Student: The target is UPF0235 protein KDJ68_12425 from a Rhodobiaceae bacterium.

Target sequence: MRLRVTPKAARDGVDGPQTLSDGSDVLAVRVRAVADKGAANKAVAQLVAKWLGVAPSTVEVARGTTSRVKILTVAGTPGDLAATLCERSSLPA

Starting minibinder: NNNKKEKNKKRRREKLRLISLLLQNLRPVTEGSPKETSKISKKSLEKILKVLERARSILRRIRADDDDDYKPRIKYQEKQVKSNIKIVKRILKQ

Co-folded model of the target and the binder:
């Protein structure tokens, strides 16, 4: 899953899905952590795990560890993650 | 009145983007080799199929609305979801 990360924000938060200027879709997130790659990546993994409702240990930054555009992997069954993402897309009216 | 219409449009656009993120997450399943996809349980594949069918239903509902700005993207995403359903059904059949 592709993310766009804003470091040094006033607070941690998931801004939601966004479309970048190149047409790619990302999950936009903000973290208080500075651009130090270890601190920011850890904060991002914890924030996304909370947003997904999964254990933080199951979420890793797989690519773009020094980049604001990152790729995360979530350990576990692909079906469970797909179900969680689908529930987010079906928010109650 | 305008505020409610704008909130509904924003929610529909958010759903389209979340379905895009779903499809990104499913690439290892739909683009994987037979060696890679054989490691995925039938139970997991059946759950993925149900999720894809729900995504298709959501896209059809959004496309039926009067908001035309996103219809080409919605049609494209419907094609992606239909293709993914076909692939997952094929893997389940073996």
């Amino acid at each position: 899953m592709r993310l766009r990360v804003t470091p040094k924000a006033a607070r941690d938060g998931v801004d939601g899905p966004q479309t970048l200027s190149d047409g790619s879709d990302v999950l936009a997130v903000r973290v208080r952590a500075v651009a130090d790659k270890g601190a920011a990546n850890k904060a991002v993994a914890q924030l996304v795990a909370k947003w997904l409702g999964v254990a933080p240990s199951t979420v890793e930054v797989a690519r773009g560890t020094t980049s604001r555009v990152k790729i995360l992997t979530v350990a576990g069954t692909p079906g469970d993650l797909a179900a969680t993402l689908c529930e987010r897309s079906s928010l109650p009216a | 009145n305008n505020n409610k219409k704008e909130k509904n449009k924003k929610r529909r656009r958010e759903k389209l983007r979340l379905i895009s993120l779903l499809l990104q997450n499913l690439r290892p399943v739909t683009e994987g080799s037979p060696k890679e996809t054989s490691k995925i349980s039938k139970k997991s594949l059946e759950k993925i199929l149900k999720v894809l069918e729900r995504a298709r239903s959501i896209l059809r509902r959004i496309r039926a609305d009067d908001d035309d700005d996103y219809k080409p993207r919605i049609k494209y995403q419907e094609k992606q979801v239909k293709s993914n359903i076909k692939i997952v059904k094929r893997i389940l059949k073996q």

All structures and binding effects here are computed rather than measured, so they may be mistaken.

What happens with isoleucine in place of the binder's Leu21?

Tutor: It ranks higher and becomes the incumbent, the design that further changes build on. In helix 1, leucine lay against the target's Met1, Val26 and Leu27, whereas isoleucine meets Asp25 and Val26. Binder Leu22 gains contact with target Leu85, though binder Gln24 loses a hydrogen bond to the Asp25 backbone. Branching nearer the backbone may suit this surface.

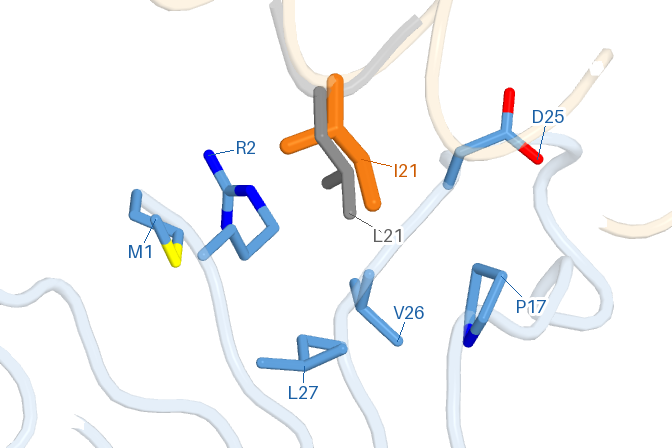
Isoleucine (orange, new) in place of Leu21 (gray, old), with target residues including Met1, Asp25, Val26 and Leu27 in blue. Here and below, any dashes link polar atoms that lie close in one sampled model; the text goes by what most predictions agree on, which may be fewer bonds.

Student: And arginine in place of Lys15?

Tutor: The ranking hardly moves, so lysine stays. From helix 1 it rests against the target loop at Ser89, Ser90 and Leu91. Arginine keeps the positive charge but only grazes Ser89 and Leu91, suggesting that close packing here matters little.

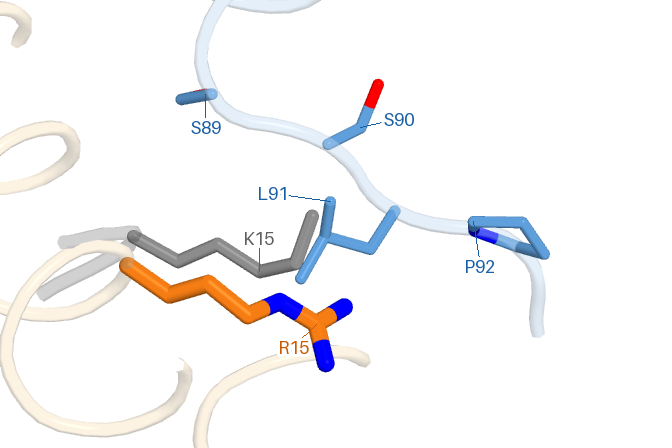
Arginine in place of Lys15, beside target Ser89, Ser90 and Leu91.

Student: What about glutamine in place of Glu14, with lysine in place of Leu18?

Tutor: That pair ranks lower and is dropped. Both original helix 1 residues touch target Pro17, and Leu18 also reaches Arg88 and Ser89. The variant has no reliably predicted placement. A charge against the nonpolar proline ring could be costly, but this step doesn't separate the two changes.

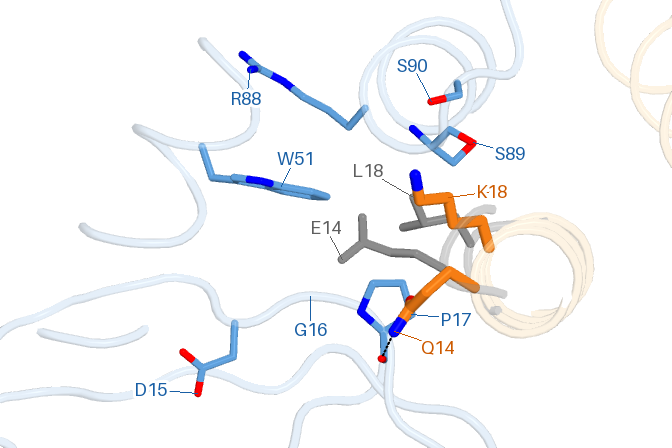
Lysine in place of Leu18 and glutamine in place of Glu14, near target Pro17, Trp51, Arg88 and Ser89.

Student: How does histidine in place of Arg61 fare?

Tutor: About level with the incumbent, which stands. Arg61, in helix 3, leans on target Leu91, while the shorter histidine finds no lasting partner. That contact seems dispensable.

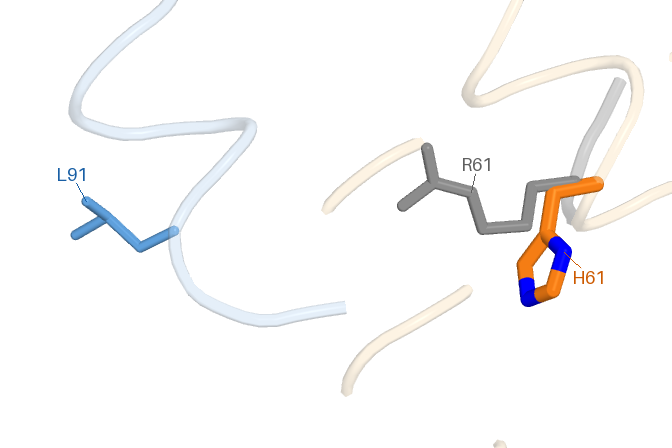
Histidine in place of Arg61, with target Leu91.

Student: Suppose we have lysine in place of Arg17, alanine in place of Ser20 and methionine in place of Arg73.

Tutor: The design ranks far lower, and none is kept. All three original residues converge on target Asp25: from helix 1, Arg17 lies against it and Ser20 hydrogen-bonds to it, while Arg73 in helix 4 forms a salt bridge. Arg17 also hydrogen-bonds to target Thr19. The variant's contacts are uncertain, but removing a hydroxyl and a positive charge plausibly leaves the aspartate short of partners. No single change can be blamed.

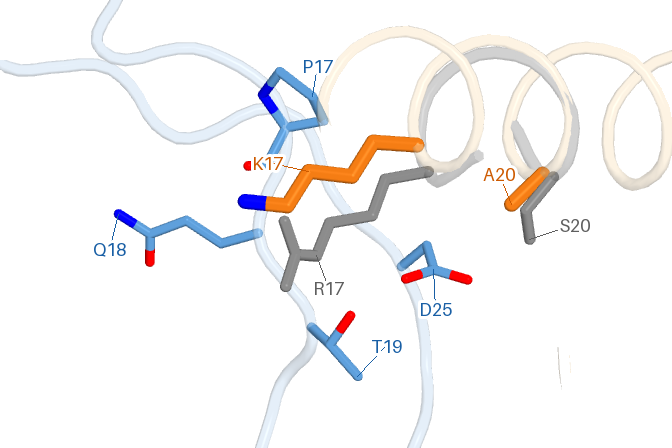
Lysine in place of Arg17 and alanine in place of Ser20, overlaid on the earlier design's pose near target Thr19 and Asp25.

Student: What does serine in place of Asn25 do?

Tutor: It ranks lower, so asparagine remains. This helix 1 residue hydrogen-bonds to the backbone of target Met1 and sits against Met1 and Leu85. Serine may be too small to fill that space, though the variant can't be positioned firmly enough to tell.

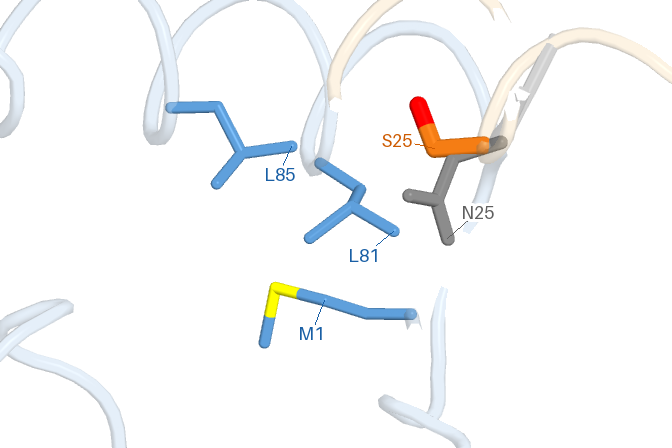
Serine in place of Asn25, near target Met1, Leu81 and Leu85.

Student: And histidine in place of Arg17?

Tutor: This one change ranks far lower and is discarded. Arginine stretches along the target's Pro17, Gln18 and Asp25 while hydrogen-bonding to Thr19. With histidine, no dependable arrangement emerges. A short, mostly neutral ring probably can't supply both the reach and the hydrogen bond.

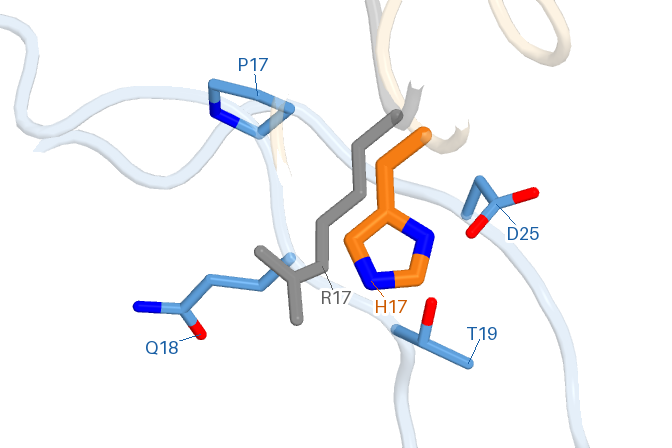
Histidine in place of Arg17, with target Pro17, Gln18, Thr19 and Asp25.

Student: What about alanine in place of Val29?

Tutor: It is roughly a tie, and valine stays. Valine, late in helix 1, rests on target Pro78, which alanine only brushes. This small nonpolar contact appears to contribute little.

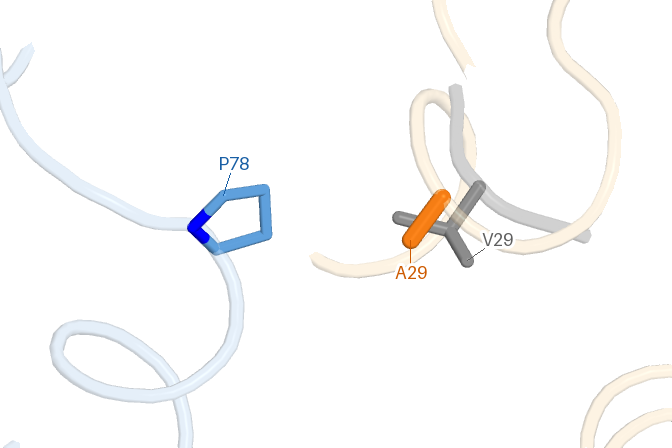
Alanine in place of Val29, beside target Pro78.

Student: How about lysine in place of Ser20, plus glutamate in place of Ile48?

Tutor: Together they rank far lower, and the incumbent holds. Ser20 hydrogen-bonds to target Asp25, and Ile48 in helix 3 covers target Pro78 and Gly79. Where the variant sits is unclear. Lysine may be too long for serine's spot despite its complementary charge, or glutamate may bury a charge on a nonpolar patch, or both.

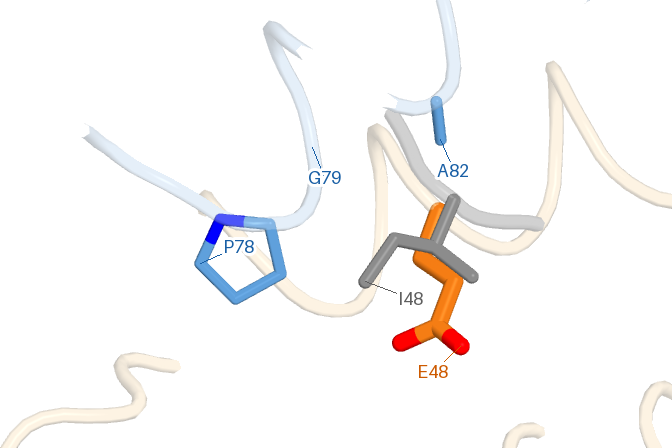
Glutamate in place of Ile48, overlaid on the earlier design's pose by target Pro78, Gly79 and Ala82.

Student: What comes of glutamine in place of Lys15?

Tutor: It ranks about the same and isn't adopted. Lysine's contact with the target's Ser89 to Leu91 shrinks to a light touch on Ser90 and Leu91. Taken with the arginine result, neither the charge nor the exact shape looks essential.

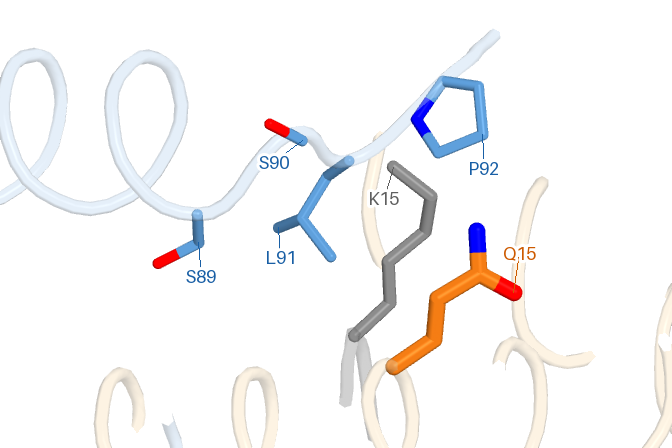
Glutamine in place of Lys15, beside target Ser89, Ser90 and Leu91.

Student: And tryptophan in place of Leu18?

Tutor: That ranks higher, giving a new incumbent. Leucine touched the target's Pro17, Arg88 and Ser89. Tryptophan gives up Arg88 but adds Leu27, Trp51 and Leu91, so its broad ring seems to span a hydrophobic patch that leucine only partly covered. Binder Ile19 now meets target Leu91, and binder Gln24 regains its bond to the Asp25 backbone, although helix 3 loses contacts with target Ala83 and Cys86.

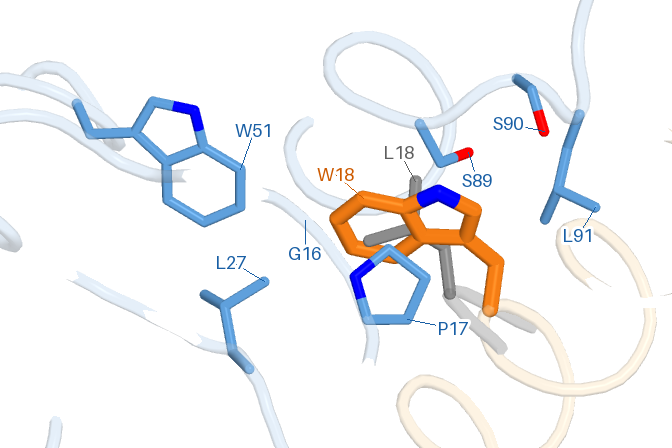
Tryptophan in place of Leu18, among target Pro17, Leu27, Trp51 and Leu91.

Student: What about aspartate in place of Glu14, alanine in place of Arg17 and glutamate in place of Arg54?

Tutor: The trio ranks lower and is set aside. Aspartate still touches target Pro17. Alanine retains Pro17 and Asp25, but loses Gln18 and the hydrogen bond to Thr19. In helix 3, Arg54 hydrogen-bonds to the backbone of target Leu91 and Pro92, whereas glutamate, lacking a donor, merely skims Pro92 and Ala93. The lost hydrogen bonds are a likely cause, though each change's share is unknown.

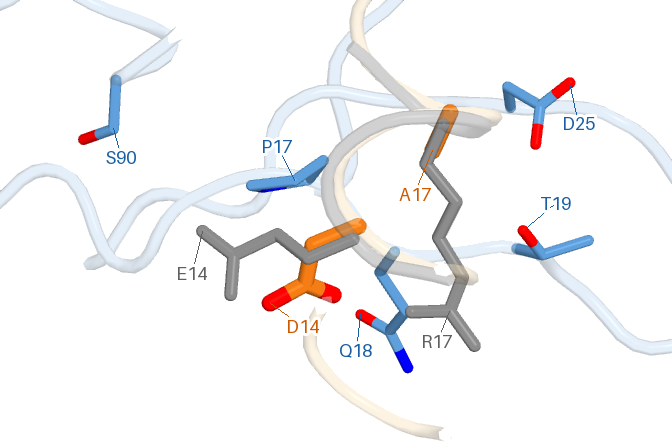
Alanine in place of Arg17 and aspartate in place of Glu14, near target Pro17, Gln18, Thr19 and Asp25.

Student: How do valine in place of Asn25 and phenylalanine in place of Tyr70 fare?

Tutor: They rank higher, and both enter the incumbent. Asparagine lay against target Met1 and Leu85; valine lightly touches those and Leu81. Position 70, in a binder loop, has no persistent target contact before or after. Among other shifts, binder Trp18 picks up target Gly16 and Leu85. Valine may suit its nonpolar neighbours, but such faint contacts don't settle which change helps.

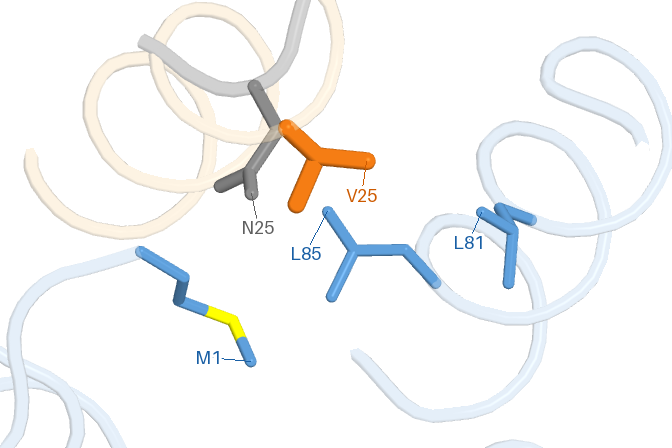
Valine in place of Asn25, near target Met1, Leu81 and Leu85.

Student: Suppose we have threonine in place of Trp18 and histidine in place of Ser44.

Tutor: This step ranks far lower, so neither is retained. Trp18 spans the target patch around Pro17, Leu27 and Trp51, and Ser44 in helix 3 hydrogen-bonds to the backbone of target Gly79. The variant's placement is unresolved. Threonine could leave the patch uncovered and histidine could crowd the backbone, but their effects can't be told apart.

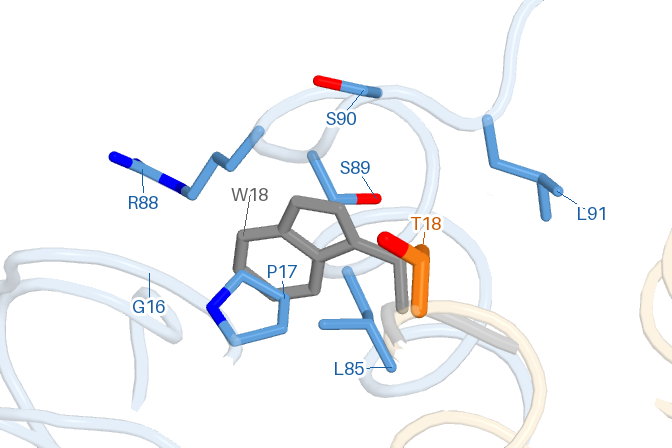
Threonine in place of Trp18, with target Gly16, Pro17, Leu85 and Leu91.

Student: What does alanine in place of Ile58 do?

Tutor: The ranking is essentially unchanged, and the incumbent stays. Isoleucine reaches target Leu91 from helix 3, while alanine makes no consistent contact. Binder Val25 settles onto target Leu81 and Leu85 as binder Trp18 loses Leu85 and Leu91, so gains and losses may cancel.

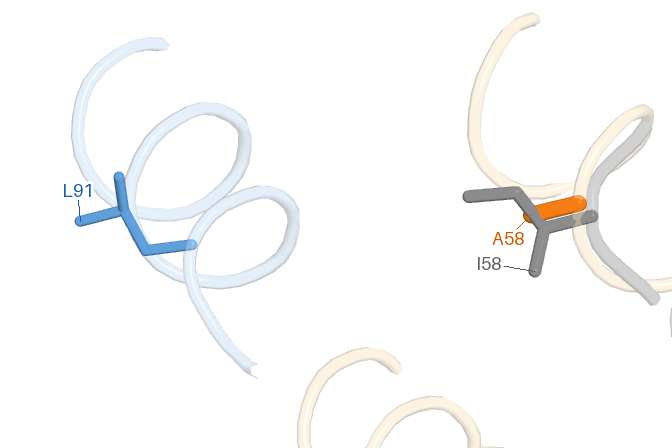
Alanine in place of Ile58, with target Leu91.

Student: And valine in place of Ile19, isoleucine in place of Leu26 and alanine in place of Ile58 together?

Tutor: The combination ranks higher and becomes the incumbent. In helix 1, Val19 keeps the contact with target Leu91, and Ile26 grazes Ala82, where leucine grazed Pro78 too. Position 58 trades target Leu91 for Pro92. Elsewhere, binder Lys15 gains target Ser90 and Leu91, and binder Leu22 gains Cys86, while some contact with Gly16 and Leu85 is lost. Alanine alone was neutral, so the benefit probably needs at least one of the other changes, but the contacts offer no clear explanation.

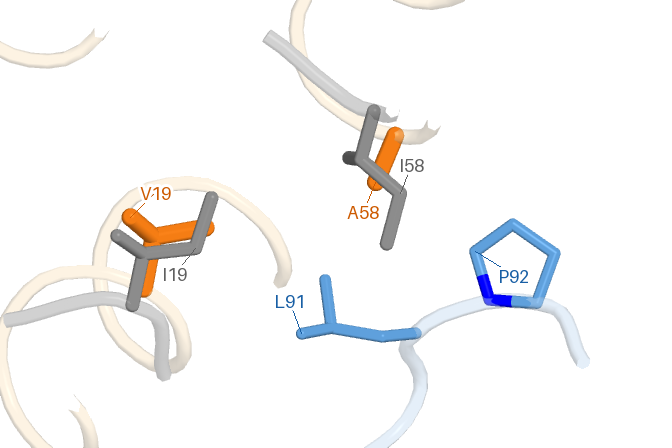
Alanine in place of Ile58 and valine in place of Ile19, beside target Leu91 and Pro92.

Student: Which design is best overall?

Tutor: This incumbent, which ranks far higher than the start and has a confidently predicted interface. It carries Trp18, Val19, Ile21, Val25, Ile26, Ala58 and Phe70.

Its sequence: NNNKKEKNKKRRREKLRWVSILLQVIRPVTEGSPKETSKISKKSLEKILKVLERARSALRRIRADDDDDFKPRIKYQEKQVKSNIKIVKRILKQ

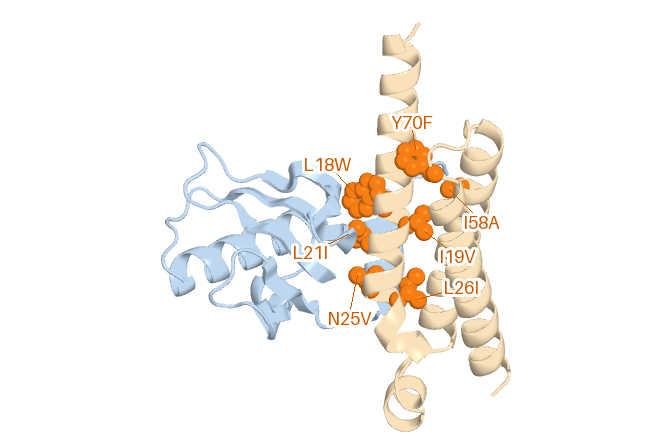
The whole final complex, with the target pale blue, the binder pale orange and side chains that differ from the start as orange spheres.

Student: So what does this target want from a binder?

Tutor: The predictions favor a nonpolar face on helix 1: a large aromatic at 18 against the target's Pro17, Leu27, Trp51 and Leu91, and isoleucine at 21 over Met1 and Val26. Leu22 and Val25 extend that face toward target Leu85, although valine's own benefit isn't isolated.

Alongside, they favor well-placed polar groups: arginine at 17 for target Thr19 and, on evidence from combined changes, a small hydroxyl at 20 and a positive charge at 73 for target Asp25. With the same caveat, helix 3 seems best with nonpolar Ile48 over target Pro78, and with Ser44 and Arg54 hydrogen-bonding to the target's backbone.

Binder positions 15, 29, 58 and 61 tolerate the changes tried. The predictions argue against histidine at 17 and serine at 25, and against combinations that put a small or charged residue at 18, place a charge at 48, or strip target Asp25 of its partners.